# Side-chain chemistry at the interface of a minibinder and an anti-sigma factor antagonist

A binder for this site must cover exposed hydrophobic side chains while accommodating the polar and charged groups among them. The target, an anti-sigma factor antagonist from Pseudonocardiaceae, presents a largely helical surface on which isoleucine and alanine lie close to serine, histidine and arginine. Burying the first group is generally favorable, whereas burying the second without a partner has a cost.

Target sequence: MTEHTTGRVTTTELDDGLLLVHVSGSLDAASHRPVAAELNALFERRPPSMVLDLREVDFMGSAGIALLINAKHRAGRLGTPFAVVADSRSVLRPLQISQVDGALPVHPTVDAAVAAVRLVST

Starting minibinder, 89 residues: SIDFLKDLFNIIPRIGQYIFDNGYDDEDDLDFLEALIDLFLEYVKEYESSEEEEEEEEEEDDSDEEEELKEMKKEVQKIRKRLKKLKNN

The two are predicted to dock like this:
């Protein structure tokens, strides 16, 4: 049966404390505030770095763009190295149209994003 | 914070310019920009609520921040009007 595809957040902590945050489902007006609240709580744990993995997001509307801008702003305030992983059209197209991909460190793979945030952290 | 609002604001004219210069093949692009404008204005209202949103109108106190918000709202409303004309044609 079709289920409501709300945004979901799960995390994986890597061996250096890097927090890999997996988001799945839809990032829309209904889901973006709960997802943002979860991300904010994860930032407050003060991880040494954070990677936001959007590969399982199957829809991202304008509310998703606002969520990513908020995450970037919070990472900057806290001094947390931050990167985003996206490889699907559902996420890349909104990023390209808005030209936010120049302001967000977006990478095509988790390995690339992890390497980038670890370089800043070492 | 005002920096978040500025970052969010900056993408609205960029998307608007893209649509106005290149057109659109699909109402989803117009809906995307319209939803972003609505969300921006909602965040502005939330921000202004923490600072006595009474005044309005033209009554300028002397806050540089308040002037920036006023100008961002004005520009967003201009884009909204152009967008409405596109959707009505």
């Amino acid at each position: 049966m079709t289920e409501h595809t709300t945004g979901r957040v799960t995390t994986t902590e890597l061996d250096d404390g890097l927090l890999l945050v997996h988001v799945s489902g839809s990032l829309d007006a209904a889901s973006h505030r709960p997802v943002a609240a979860e991300l904010n709580a994860l930032f407050e744990r003060r991880p040494p770095s954070m990677v936001l993995d959007l590969r399982e997001v199957d829809f991202m509307g304008s509310a998703g763009i606002a969520l990513l801008i908020n995450a970037k702003h919070r990472a900057g305030r806290l001094g947390t190295p931050f990167a985003v992983v996206a490889d699907s059209r559902s996420v890349l197209r909104p990023l390209q149209i808005s030209q936010v991909d120049g302001a967000l460190p977006v990478h095509p793979t988790v390995d690339a994003a992890v390497a980038a945030v670890r370089l800043v952290s070492t | 914070s005002i920096d978040f609002l500025k970052d969010l604001f900056n993408i609205i004219p960029r998307i608007g310019q893209y649509i106005f210069d290149n057109g659109y093949d699909d109402e989803d692009d117009l809906d995307f920009l319209e939803a972003l404008i609505d969300l921006f204005l909602e965040y502005v209202k939330e921000y202004e609520s923490s600072e006595e949103e009474e005044e309005e109108e033209e009554e300028e106190d002397d806050s540089d921040e308040e002037e920036e918000l006023k100008e961002m709202k004005k520009e967003v409303q201009k884009i909204r009007k152009r967008l409405k004309k596109l959707k009505n044609n």

The structures and effects on binding described here come from computational prediction, so they are plausible estimates and have not been measured.

The binder meets the target with its first two helices. Each variant is built on, and compared with, the reference, meaning the best design up to that point. Edits always refer to the binder, and target residues are identified as such.

## F4->W and S63->I

The predicted effect of F4->W with S63->I is positive. In the first helix, F4 lies against target I69 and N70, whereas W4 covers N70 and H73. The larger indole ring plausibly offers a better surface to the histidine. Position 63, in the third helix, has no lasting target contact with either side chain. W4 is therefore the likelier contributor, although the edits are not tested apart. Both enter the reference.

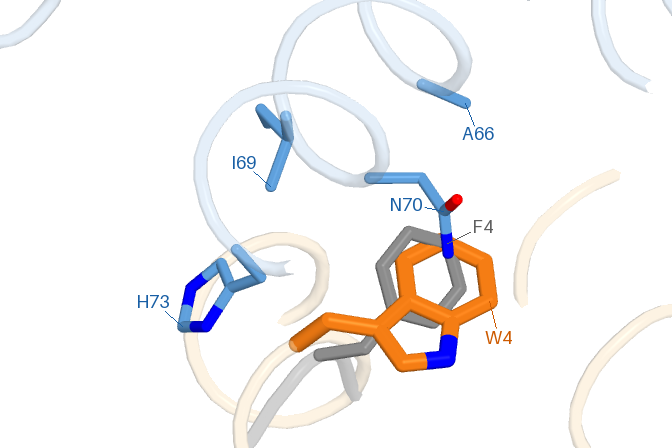
F4->W beside target A66, I69, N70 and H73, with the old side chain in gray, the new in orange and target residues in blue. Each close-up shows one of several predicted models, with close polar atoms joined by dashes; the text follows the consensus of the predictions, so the two can differ.

## I15->N and E42->Y

Combining I15->N with E42->Y has a strongly negative predicted effect. The variant cannot be placed reliably on the target, so only the old contacts are informative. I15 rests on target I97 and S98, and E42, in the second helix, forms a salt bridge with target R33. Losing either the hydrophobic cover or the charge pair could be responsible.

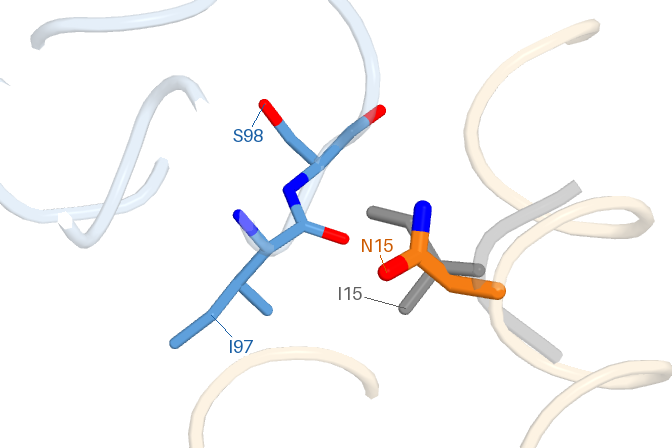
I15->N near target I97 and S98.

## I11->Q and Y43->W

For I11->Q with Y43->W, the predicted effect is strongly negative, and the binding geometry is uncertain. In the reference, I11 sits among target I69, S98 and V100, a mostly nonpolar setting that may suit an amide poorly. Y43 hydrogen-bonds to target H32 and leans on R33. Tryptophan is bulkier and lacks the hydroxyl, so it is also suspect.

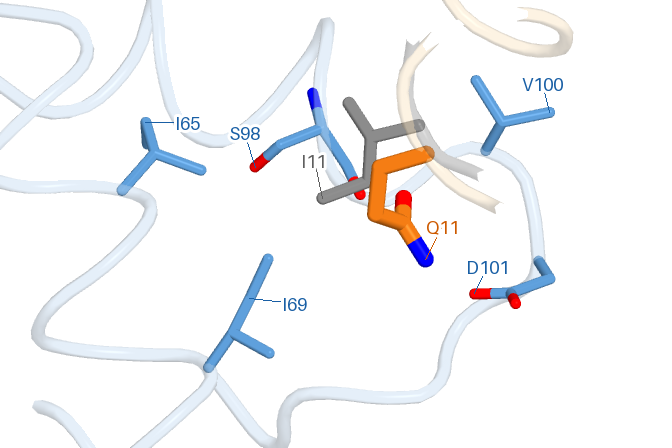
I11->Q among target I65, I69, S98, V100 and D101.

## D3->T, D7->E and F32->R

Together, D3->T, D7->E and F32->R have a negative predicted effect. F32, in the second helix, spans target G61, S62, I65, P94, I97 and S98. Arginine retains only S62 and P94, adding a backbone hydrogen bond with S62. E7 keeps the aspartate's hydrogen bond to target H73, reaches I69 and forms a salt bridge with K72, while position 3 stays peripheral. Replacing the ring with a charge over this nonpolar patch probably outweighs those additions.

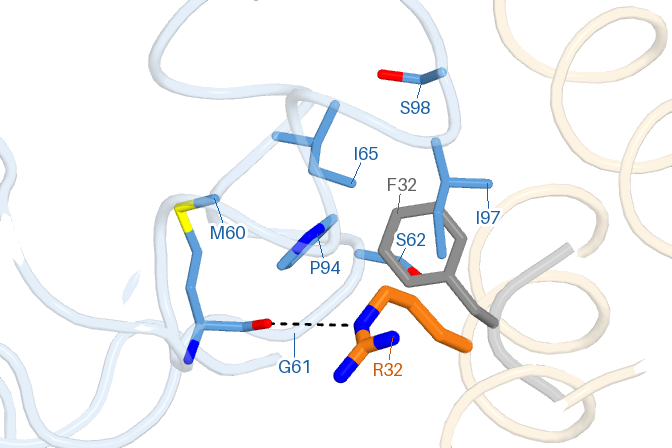
F32->R facing target G61, S62, I65, P94, I97 and S98.

## A35->D

On its own, A35->D has a positive predicted effect. Both alanine and aspartate merely graze target S62 from the second helix, so the contacts do not explain the gain. D35 is carried forward.

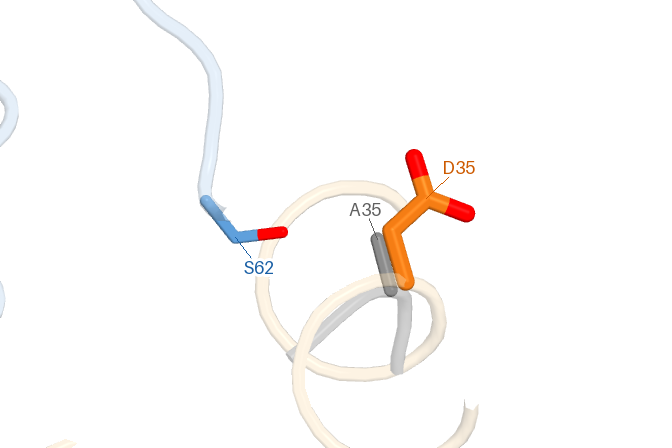
A35->D next to target S62.

## D28->E and Y43->L

The predicted effect is negative when D28->E accompanies Y43->L. Leucine gives up the tyrosine's hydrogen bond to target H32 and its contact with R33. E28 comes just within reach of target R93, and binder R14 gains a backbone hydrogen bond with target Q99, but these apparently do not compensate for the missing tyrosine.

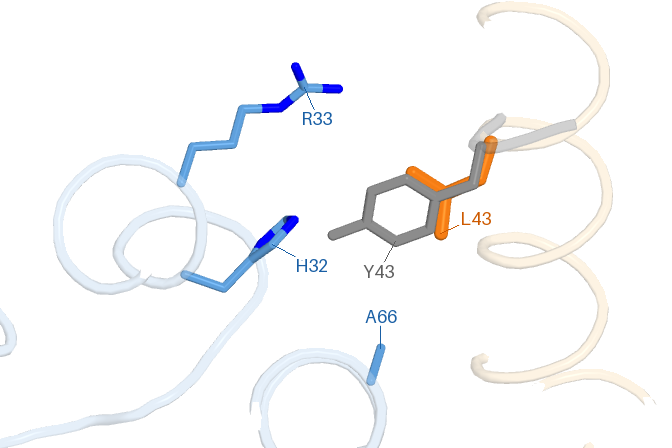
Y43->L near target H32, R33 and A66.

## L8->Y and D35->N

L8->Y and D35->N give a strongly negative predicted effect, with no dependable arrangement of the complex. L8, in the first helix, lies against target A66, where a tyrosine ring may lack room. N35 also removes the charge introduced by A35->D, so the loss cannot be assigned to one edit.

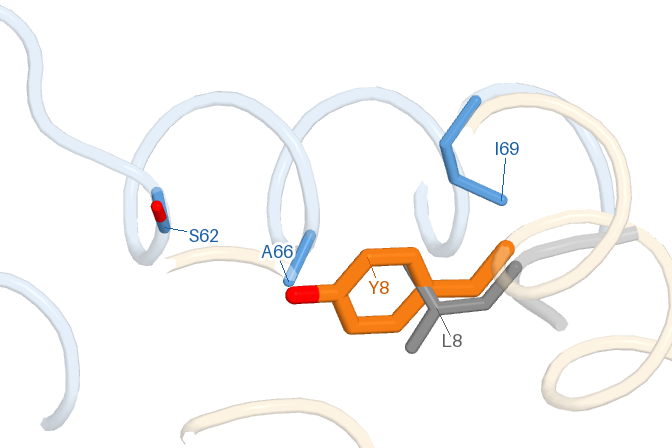
L8->Y beside target S62, A66 and I69.

## D3->M, L36->F and E46->Y

A large negative effect is predicted for D3->M, L36->F and E46->Y. L36 touches target S62 and makes a backbone hydrogen bond with it. Phenylalanine extends to target I65 but loses that bond, perhaps because its bulk shifts the helix. Y46 abandons the glutamate's salt bridge with target R33, and binder Y43 also loses contact with that arginine. M3 remains marginal, which points to the second-helix edits.

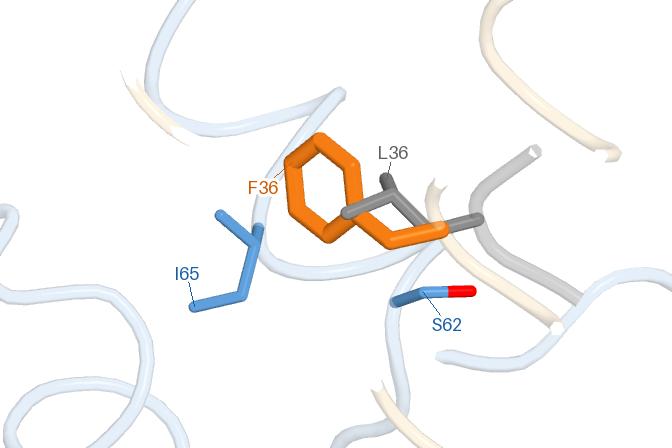
L36->F against target S62 and I65.

## D3->N and D7->I

With D3->N and D7->I, the predicted effect is strongly negative. No trustworthy complex emerges. In the reference, D3 only brushes target H73, while D7 hydrogen-bonds to it, which an isoleucine side chain cannot do. Both edits also remove negative charge near a basic part of the target, and this may add to the penalty.

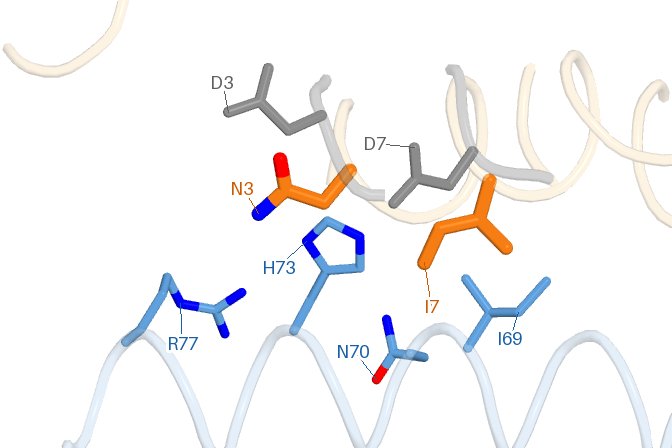
D7->I and D3->N, with the variant overlaid on the earlier design's pose, near target I69, N70, H73 and R77.

## R14->L and L39->I

Pairing R14->L with L39->I has a negative predicted effect. R14 lies along target Q99, which the shorter leucine scarcely reaches. In the second helix, isoleucine keeps the contact of L39 with target A63 but exchanges H32 for S62. Lost reach at position 14 or altered shape at position 39 could each account for the result.

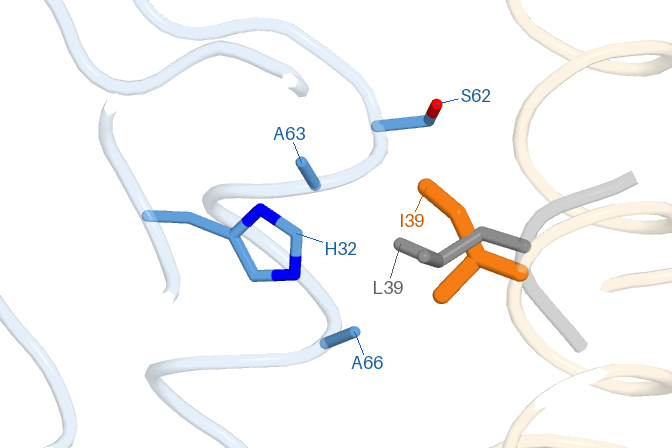
L39->I among target H32, S62, A63 and A66.

## W4->Y, D29->I and L36->T

The predicted effect of W4->Y, D29->I and L36->T is essentially neutral. Y4 retains target H73 but not N70. I29 trades a salt bridge with target R93 for nonpolar contact with I97. T36 preserves the backbone hydrogen bond with target S62 and adds another through its hydroxyl. Nearby, binder D7, I11 and R14 gain contacts while I15 loses one. Gains and losses may cancel, and the reference is unchanged.

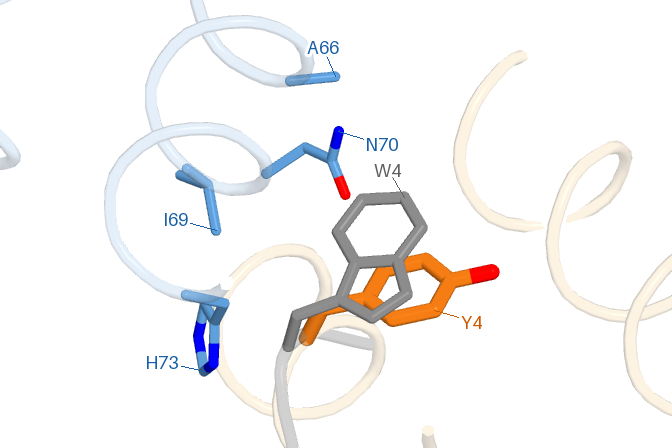
W4->Y beside target A66, I69, N70 and H73.

## D7->E, Y18->F and Y47->M

No appreciable effect is predicted for D7->E, Y18->F and Y47->M. E7 again adds contact with target I69 and a salt bridge with K72 while keeping the hydrogen bond to H73. Positions 18 and 47 stay clear of the target. Either the new contacts are worth little or the other edits offset them, and none is retained.

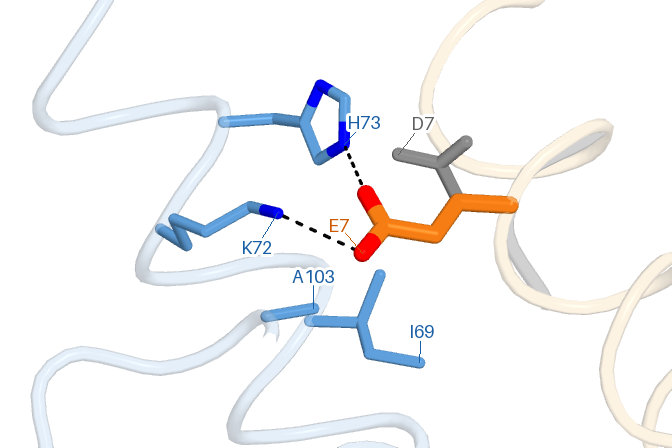
D7->E near target I69, K72, H73 and A103.

## D7->E and I15->M

When D7->E is joined by I15->M, the predicted effect is positive. E7 makes the same contacts with target I69, K72 and H73. M15 touches target S98 but not I97, and binder W4 gains contact with target I69. Since E7 brings no net gain in the preceding variant, the flexible methionine may help the first helix settle, although its contribution is not isolated. Both edits join the reference.

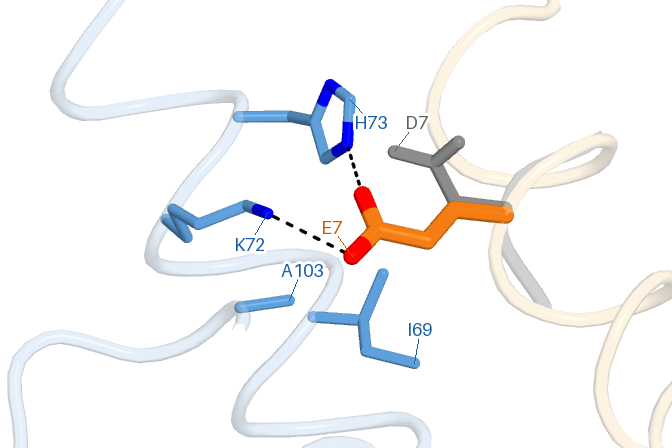
D7->E with target I69, K72, H73 and A103.

## L39->F

The single edit L39->F has a strongly negative predicted effect. Leucine contacts target A63, while phenylalanine also reaches target A29, H32 and S62. Meanwhile binder F32 loses target S98, and binder E7 presses more closely on target H73. The ring probably overfills its space and disturbs the neighboring fit, so a wider set of contacts need not mean a better interface.

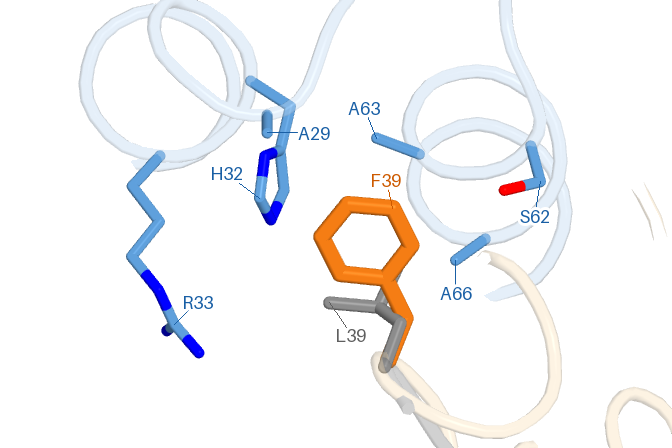
L39->F among target A29, H32, R33, S62, A63 and A66.

## Y18->D, Y24->D and L36->F

For Y18->D, Y24->D and L36->F, the predicted effect is negative and large. F36 once more reaches target I65 at the expense of the backbone hydrogen bond with S62. D18 gains a hydrogen bond to target Q99, and loop position 24 stays away from the target. Binder L8 replaces W4 against target I69, and Y43 meets target A66. The recurring lost bond implicates F36, though it is never tested alone.

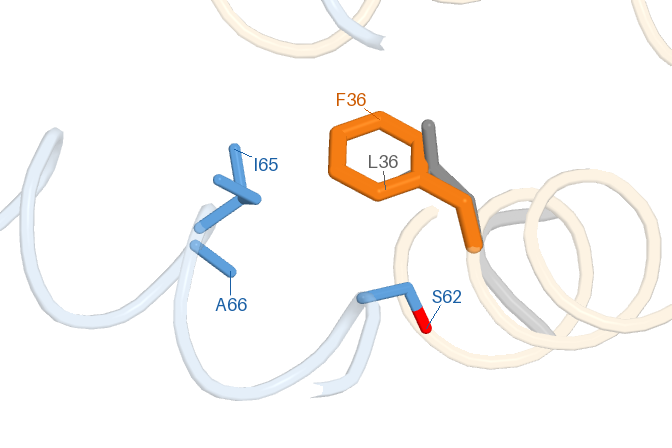
L36->F beside target S62, I65 and A66.

## L33->N, Y43->L and R80->K

The combination of L33->N, Y43->L and R80->K has a negative predicted effect. Neither position 33 nor position 80 engages the target. L43 again lacks the hydrogen bond to target H32 and only skims R33. This supports a role for the tyrosine, although N33 might also weaken the binder's own fold.

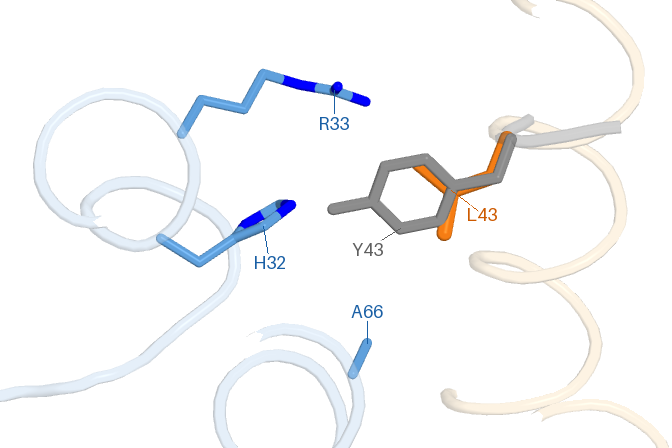
Y43->L facing target H32, R33 and A66.

## Y18->D, D28->E and D29->K

A positive effect is predicted for Y18->D, D28->E and D29->K. The salt bridge with target R93 passes from D29 to E28, which also lies against R93 and I97. K29 lightly touches target I97, D18 makes no persistent contact, and binder Y43 gains target A66. With D29 present, E28 hardly reached the arginine, so removing the neighboring acid may let the longer side chain take over. All three edits are kept, without separate evidence for any one.

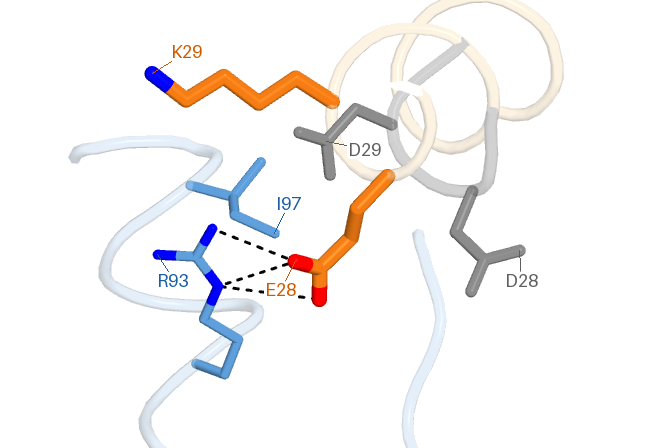
D28->E and D29->K beside target R93 and I97.

## The resulting design

The last reference is the best design overall. It carries F4->W, D7->E, I15->M, Y18->D, D28->E, D29->K, A35->D and S63->I. Its predicted improvement over the start is large, and its interface is modelled with confidence.

Final sequence: SIDWLKELFNIIPRMGQDIFDNGYDDEEKLDFLEDLIDLFLEYVKEYESSEEEEEEEEEEDDIDEEEELKEMKKEVQKIRKRLKKLKNN

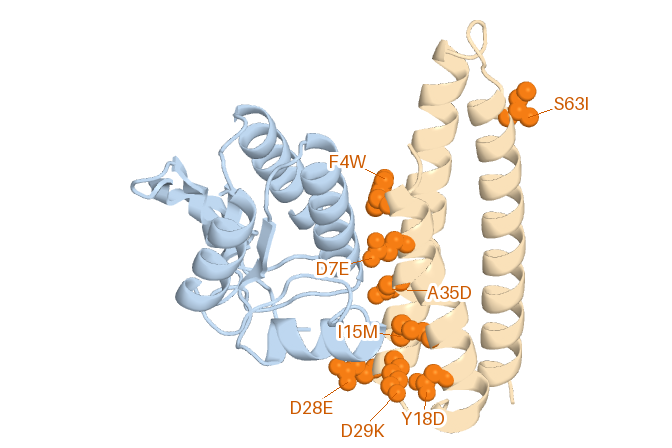
The final complex, with the target in pale blue, the binder in pale orange and side chains that differ from the start as orange spheres.

## What this target asks of a binder

The predictions favor a closely fitted hydrophobic center, although most positions are judged only from combined edits. In the first helix, an aromatic residue such as W4 covers target I69, N70 and H73. L8 meets target A66, I11 meets S98 and V100, and M15 meets I97. In the second helix, F32 spans the patch around target I65 and P94, and L39 fits against A63. Position 36 appears to need a modest side chain, leucine or threonine, that preserves the backbone hydrogen bond with target S62.

Around this center, the predictions favor polar partners with enough reach: E7 for target K72 and H73, E28 for R93, and E42 and E46 for R33. Y43 hydrogen-bonds to target H32, and R14 to the backbone of target S98 and Q99. Aspartate is preferred to alanine at position 35 for reasons the contacts leave open.

The clearest edit to avoid is phenylalanine at position 39. Less certainly, the predictions disfavor aromatic bulk at 8 and 36, polar or charged side chains at 11, 15 and 32, replacement of Y43, and loss of the acids at 7, 42 and 46.